# Mutating a nanobody against a MafI family immunity protein

The target was a MafI family immunity protein: MDWDELNGKLRGVVLEVAHLLLPAEVQDIWEYIDYDEPGLAFETLCTQLHEHDSVVSADTVGRLREVGSAMDLEPRQWQILRVSN

The starting nanobody, numbered sequentially along its chain: QVQLQESGGGLVQPGGSLRLSCAASGSTDGIFLMGWYRQPPGKQREWVATISYDGTTAYADSVKGRFAISRDNAKNTVYLQMNDLKPEDTAVYYCNAWSGIDESWGQGTQVTVSS

Backbone model:
């Protein structure tokens, strides 16, 4: 997965779950991607979803796993999220 | 402040199509996300689709492949093309915009899909 593909997938997942977050949180995450901090963006996204006790779809967790794994990030970041059936 | 006005709702048969429009006015320069939500009869409002200022889109699983969100930045207008409509798509559709920390909502437009 190259940089452009990674960033595109990360932005897509952010938009999929934006409705579960506060506007300011989403803007901060989006700016991290804009300033070439995709690892911080991903970590912040997962942390905020967890703090809000958000429920995400299995497909959404799958996309988070794909992106997080491509960046060699700790699996616990997405594994702690609540998944809808 | 941002004001949002939806249009394009109506009555359609299953399998039909509608195109919703949402025009933004007011302090629109700071809008970074616009989206569509819907409230089915007797149910809570649910997310449908979002588009960012750079054109990235996302859709709820229930509408993927059938709905397409797009925008015209020159007109500050977002569209929702709804194809292959089903009775479960019946709802009031609301437009939403995020500008900084502010969130704005339209008044809604009724979509009814009836066999």
């Amino acid at each position: 997965m190259d940089w452009d593909e990674l960033n595109g997938k990360l932005r897509g997942v952010v938009l999929e779950v934006a409705h579960l977050l506060l506007p300011a949180e989403v803007q901060d995450i989006w700016e991290y991607i804009d300033y070439d901090e995709p690892g911080l963006a991903f970590e912040t996204l997962c942390t905020q979803l967890h703090e809000h006790d958000s429920v995400v779809s299995a497909d959404t967790v799958g996309r988070l796993r794909e992106v997080g794994s491509a960046m060699d990030l700790e699996p616990r970041q997405w594994q702690i999220l609540r998944v809808s059936n | 402040q941002v004001q949002l006005q939806e249009s394009g709702g109506g009555l359609v048969q299953p399998g039909g199509s509608l195109r919703l429009s949402c025009a933004a006015s007011g302090s629109t320069d700071g809008i970074f996300l616009m989206g569509w939500y819907r409230q089915p009869p007797g149910k809570q409002r649910e997310w449908v689709a979002t588009i960012s200022y750079d054109g990235t889109t996302a859709y709820a699983d229930s509408v993927k492949g059938r709905f397409a969100i797009s925008r015209d930045n020159a007109k500050n207008t977002v569209y929702l093309q709804m194809n292959d409509l089903k009775p479960e798509d019946t709802a009031v559709y609301y437009c939403n915009a995020w500008s900084g920390i502010d969130e704005s909502w339209g008044q809604g437009t009724q979509v009814t899909v009836s066999s």

All structures and outcomes here are computed predictions that have not been verified by measurement.

## Step 1: Y53R and D54N

The binder was modified with Y53R and D54N in CDR2, and its predicted affinity for the target fell. Y53 had rested against target W30 and hydrogen-bonded to target D34, while D54 had formed a salt bridge with target R11. Neither replacement found a lasting partner, and the binder shifted. Adding positive charge while removing negative charge near R11 may have hurt, though the two effects could not be separated.

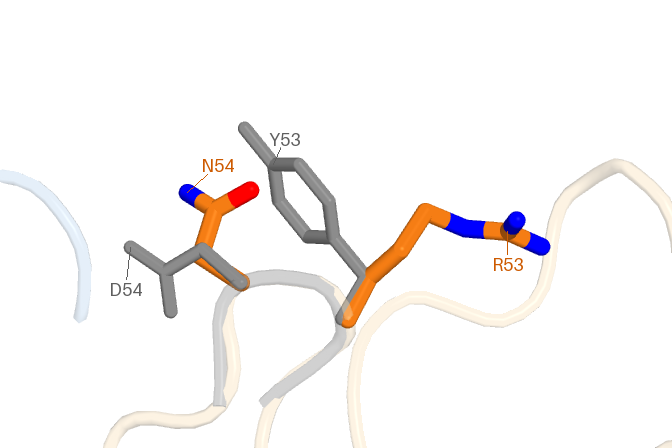
Y53R and D54N, with the old binder laid onto the new pose, old side chains in gray, new ones in orange, and no target residue (blue in these close-ups) near enough to be drawn. Dashes in these pictures mark polar contacts in a single prediction; the text goes by what most predictions agree on, which may be fewer bonds.

## Step 2: I101L

With I101L in CDR3, predicted binding appeared unaffected. Leucine lay against target A24 just as isoleucine had, a reasonable result for two greasy side chains of equal size. The starting design was kept.

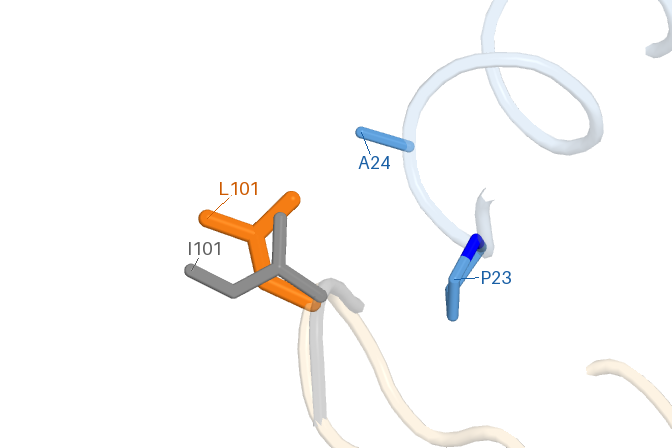
I101L beside target P23 and A24.

## Step 3: L33I and S52N

For the variant with L33I in CDR1 and S52N in CDR2, predicted affinity dropped below that of the starting design. Binder L33 and S52 had both touched target L15, with S52 also reaching W30. The variant had no reliable placement on the target. A polar amide might suit that hydrophobic patch poorly, but isoleucine's different branching could also have been responsible.

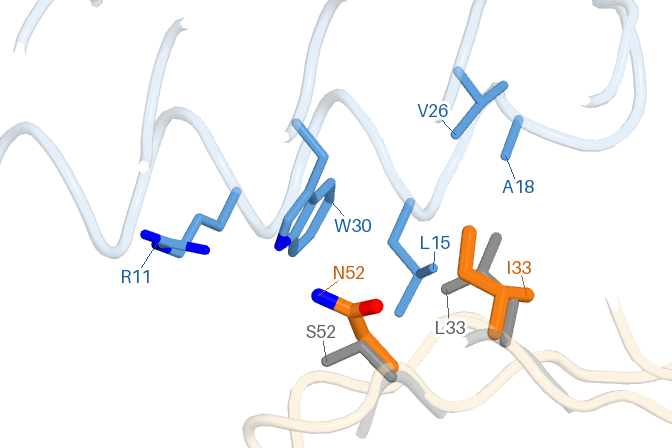
L33I and S52N with target R11, L15, A18, V26 and W30.

## Step 4: S52L and W98M

With S52L in CDR2 and W98M in CDR3, the modelled complex stayed about as strong as before. Leucine kept serine's contacts with target L15 and W30. Methionine covered target A18, P23 and V26 as tryptophan had, but missed L22. Elsewhere, binder D61 gained a salt bridge to target R63 while binder Y53 lost its hydrogen bond, so gains and losses may have cancelled. Neither mutation was kept.

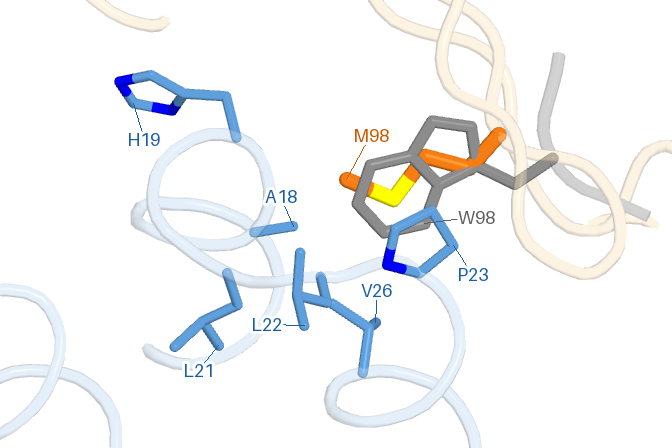
W98M with target A18, H19, L21, L22, P23 and V26.

## Step 5: T50D and Y53V

The variant with T50D and Y53V in CDR2 was predicted to lose much of its affinity, and it could not be placed with confidence. T50 had sat against target L15, where a charged aspartate would probably be costly to bury. Valine also lacked the ring and hydroxyl that Y53 had offered target W30 and D34.

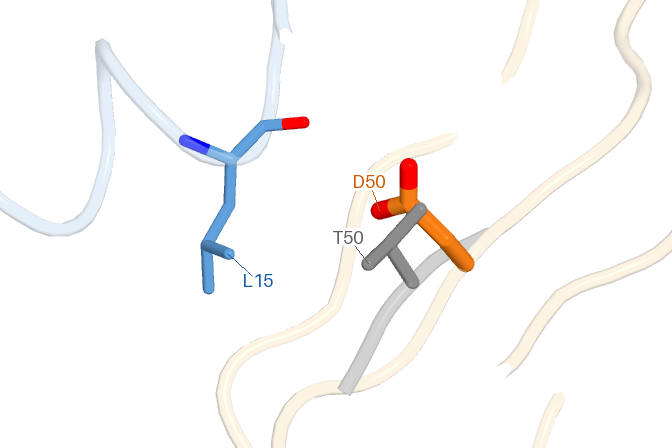
T50D beside target L15.

## Step 6: T56R and W98R

The binder received T56R in CDR2 and W98R in CDR3, and its predicted affinity rose. W98 had lain across target A18, L22, P23 and V26. Arginine kept the P23 contact and hydrogen-bonded to the backbone of target A18 and L21. Backbone carbonyls exposed where a helix ends are natural partners for arginine, which may explain the gain.

R56 kept threonine's contacts with target R11 and W30, but lost L15 and brought two positive charges together. Binder Y53's hydrogen bond and D54's salt bridge also disappeared. Despite those costs, the pair became the best design so far.

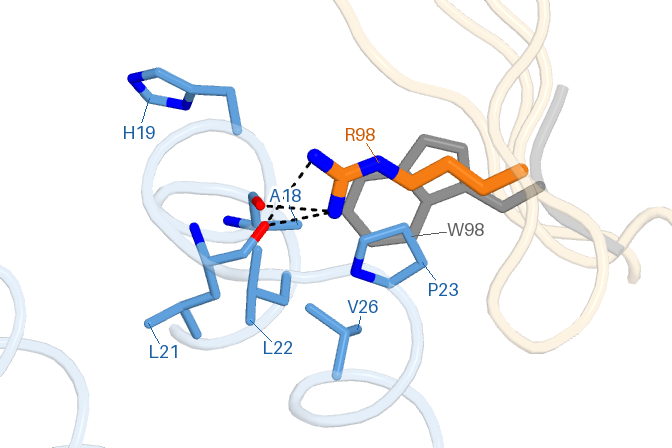
W98R with target A18, H19, L21, L22, P23 and V26.

## Step 7: G100Y

In the presence of G100Y in CDR3, predicted binding appeared enhanced. Glycine, with no side chain, had only grazed the target. Tyrosine settled against target A24, Q27 and D28 and hydrogen-bonded to D28, while its backbone bonded to Q27 and to the backbone of A24. A broad ring with a polar tip seemed well matched to this partly polar helix face. The mutation was carried forward.

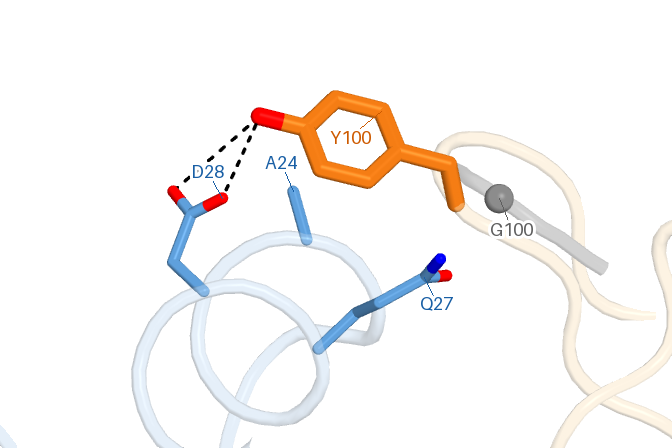
G100Y with target A24, Q27 and D28.

## Step 8: S99T and Y100F

For the variant with S99T and Y100F in CDR3, predicted affinity fell far below that of the best design so far. Position 99 hardly met the target in either form. Phenylalanine, which lacks tyrosine's hydroxyl, kept only a contact with target Q27 and made none of the hydrogen bonds. That hydroxyl may have anchored the loop, although S99T could have contributed to the loss.

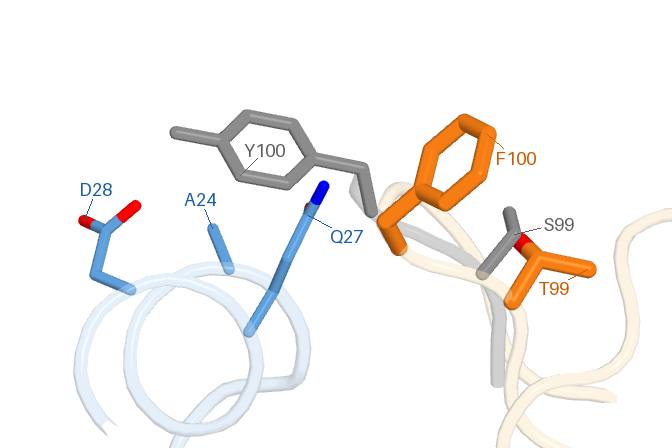
S99T and Y100F with target A24, Q27 and D28.

## Step 9: S52V and I101T

With S52V in CDR2 and I101T in CDR3, the complex held its predicted strength. Valine touched target L15 and W30 as serine had, again suggesting room for a nonpolar side chain. Binder I101 no longer had a steady partner, and threonine only brushed target P23. The pair was not adopted.

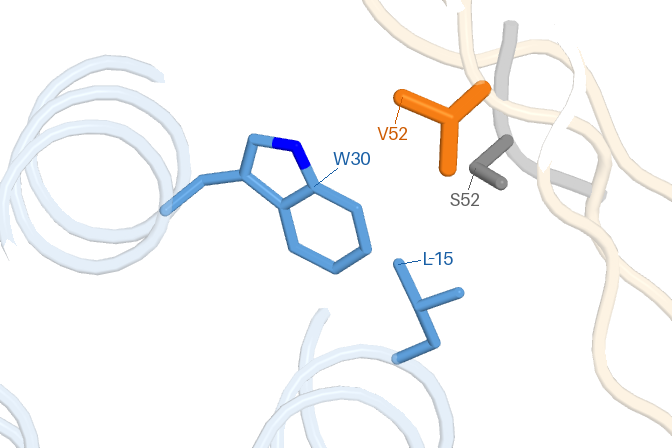
S52V with target L15 and W30.

## Step 10: F32W

The F32W variant, mutated in CDR1, was predicted to roughly match the affinity of the best design so far. Tryptophan kept the contacts with target V26 and Q27, traded P23 for W30, and added a hydrogen bond to Q27. Either aromatic ring apparently served here, and phenylalanine stayed.

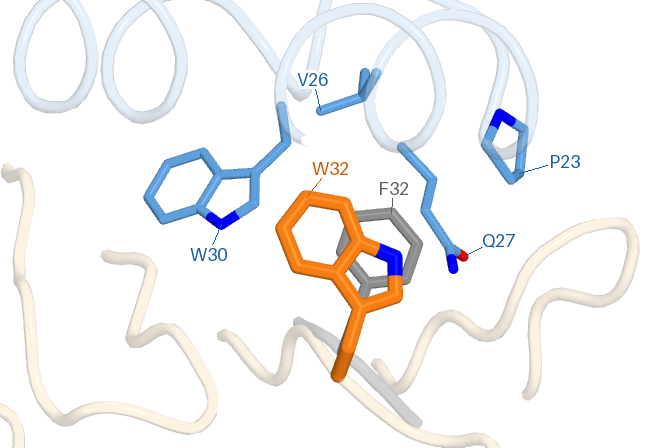
F32W with target P23, V26, Q27 and W30.

## Step 11: Y53L and A58T

The binder was altered by Y53L and A58T in CDR2, and its predicted affinity fell sharply, leaving no dependable pose. Y53 had leaned on target W30, and A58 had sat against target L15 and E16. Threonine's branched side chain may have crowded a spot that suited alanine, but this pair alone could not establish that.

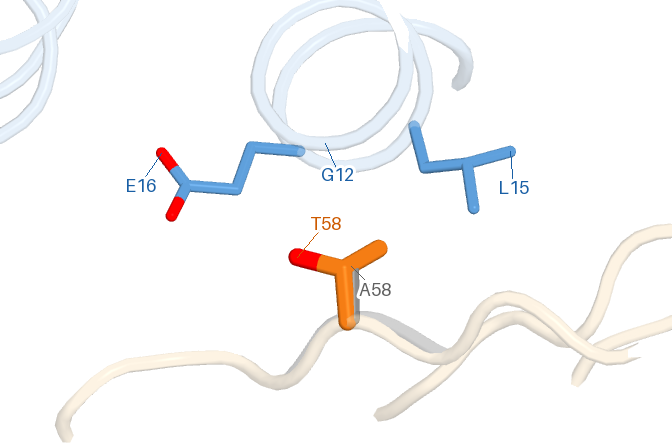
A58T with target G12, L15 and E16, the variant laid onto the earlier design's pose.

## Step 12: A58V and S99W

With A58V in CDR2 and S99W in CDR3, predicted binding appeared greatly diminished. Valine kept target L15 and E16 and also reached G12, while tryptophan, like serine, only skimmed the target. Elsewhere, binder Y100 lost its hold on target D28, and binder S52 lost target W30. Extra bulk at either mutated position may have nudged those contacts apart.

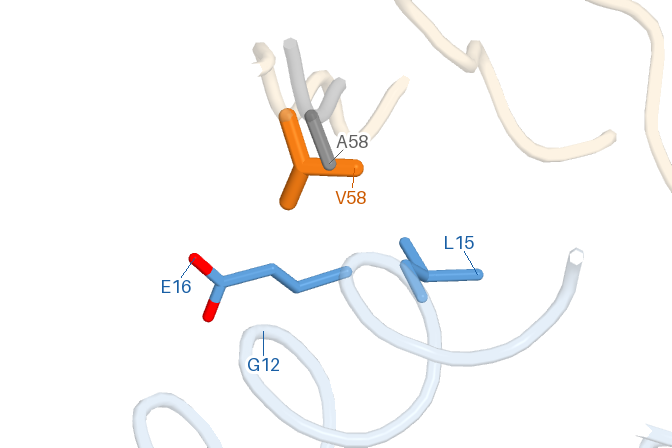
A58V with target G12, L15 and E16.

## Step 13: Y100F and E103W

For the variant with Y100F and E103W in CDR3, predicted affinity dropped steeply, and no trustworthy pose emerged. E103 had only brushed target P23, whereas Y100 had been closely engaged. Losing the hydroxyl was again a plausible cause, though the bulky tryptophan could not be excluded.

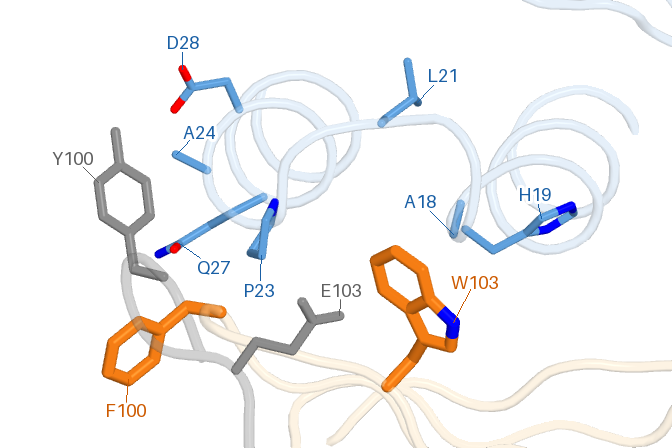
Y100F and E103W with target A18, H19, L21, P23, A24, Q27 and D28.

## Step 14: F32L and Y100F

With F32L in CDR1 and Y100F in CDR3, the modelled complex weakened greatly. Leucine gave up the ring's packing against target P23, V26 and Q27, retaining only a faint touch on Q27. F100 again met only target Q27 and formed no hydrogen bonds. Both mutations thus loosened the grip on the same helix.

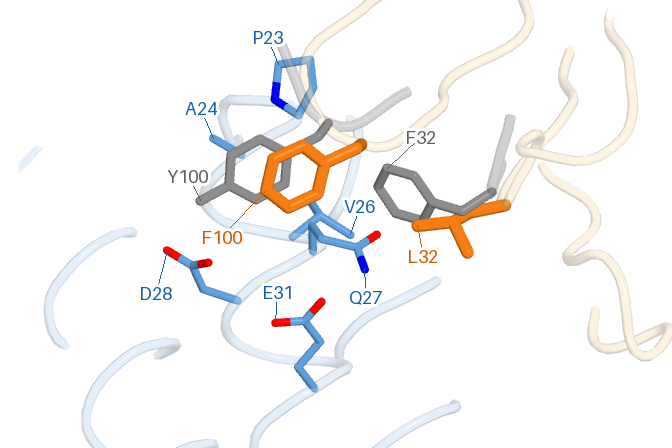
F32L and Y100F with target P23, A24, V26, Q27, D28 and E31.

## Step 15: R98V

The R98V variant, mutated in CDR3, was predicted to lose affinity. Valine's short hydrocarbon side chain could not replace the hydrogen bonds to the backbone of target A18 and L21, and it also lost P23. The binder shifted, and its Y100 lost the backbone bond to target A24. Made alone, this mutation supported a real role for R98 in the model.

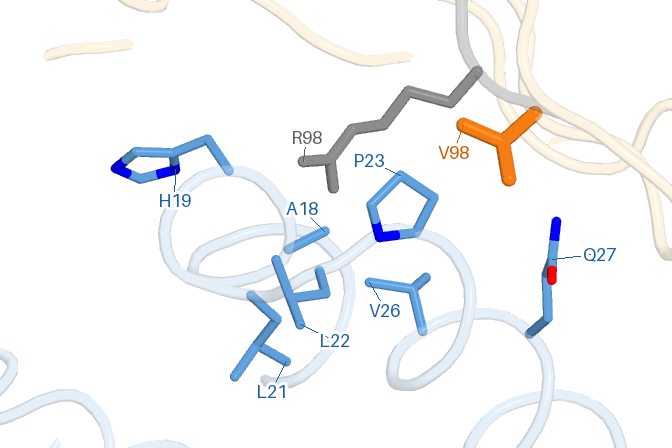
R98V with target A18, H19, L21, L22, P23, V26 and Q27.

## Step 16: D54M and Y100M

The binder was given D54M in CDR2 and Y100M in CDR3, and its predicted affinity fell heavily, with no convincing pose. By now binder D54 only grazed target W30. The likelier cause was therefore methionine at 100, which offered neither tyrosine's ring nor its hydroxyl to target A24, Q27 and D28.

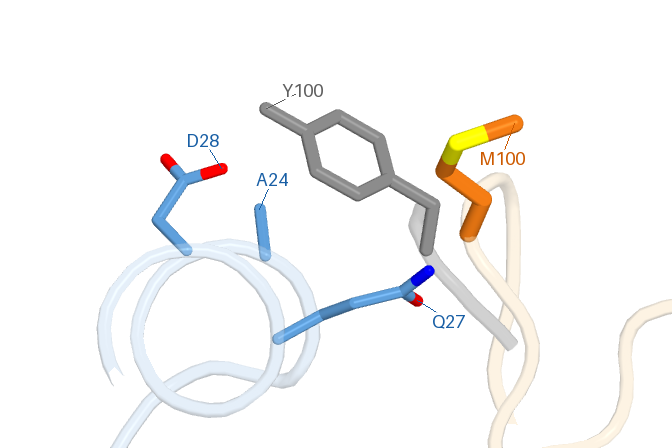
Y100M with target A24, Q27 and D28, the variant laid onto the earlier design's pose.

## Step 17: Y53L and S99R

In the presence of Y53L in CDR2 and S99R in CDR3, predicted binding appeared enhanced, and both mutations were kept. The contacts did not explain the gain: leucine lost tyrosine's contact with target W30, and arginine skimmed target P23 and Q27 just as serine had. Since Y53L was acceptable here, A58T became the stronger suspect in step 11.

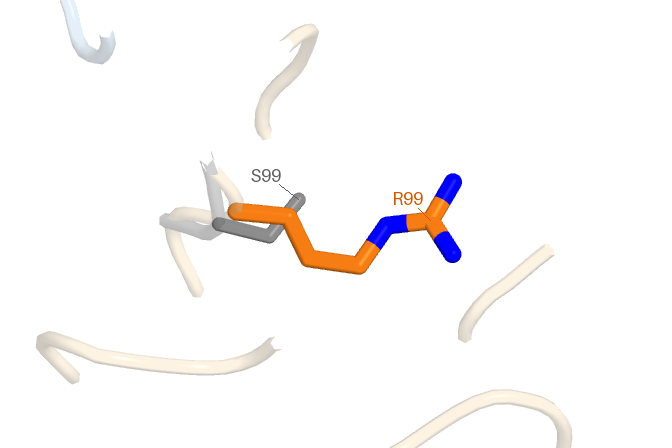
S99R, with no target residue near enough to be drawn.

## What this target wants from a binder

The best design overall carried Y53L, T56R, W98R, S99R and Y100 in place of G100. It had a confidently modelled interface and was predicted to bind far better than the start.

Its sequence was: QVQLQESGGGLVQPGGSLRLSCAASGSTDGIFLMGWYRQPPGKQREWVATISLDGRTAYADSVKGRFAISRDNAKNTVYLQMNDLKPEDTAVYYCNARRYIDESWGQGTQVTVSS

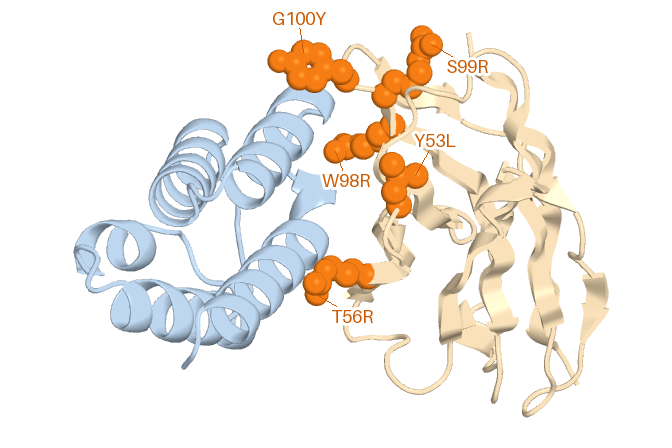
The final complex, with the target in pale blue, the binder in pale orange and side chains that differ from the start as orange spheres.

The predictions favored two anchors in the binder's CDR3. One was tyrosine at 100, lying along target A24 and Q27 and hydrogen-bonding to D28. Every variant that replaced this tyrosine fared far worse, although each carried a second mutation. The other was a long side chain at 98, with arginine reaching the backbone of target A18 and L21 where valine could not.

Around these anchors, the predictions favored an aromatic ring at binder position 32 against target V26 and Q27, and a small alanine at 58 against target L15 and E16. Binder position 52 accepted serine, valine or leucine against target L15 and W30. Binder R56 also packed on that tryptophan, though it was never tested alone, and framework residues Y37 and W47 covered target H19.

The changes to avoid, judging largely from paired mutations, were aspartate at binder position 50 or asparagine at 52 beside target L15, branched side chains at 58, and anything that cost Y100 its hydrogen bonds.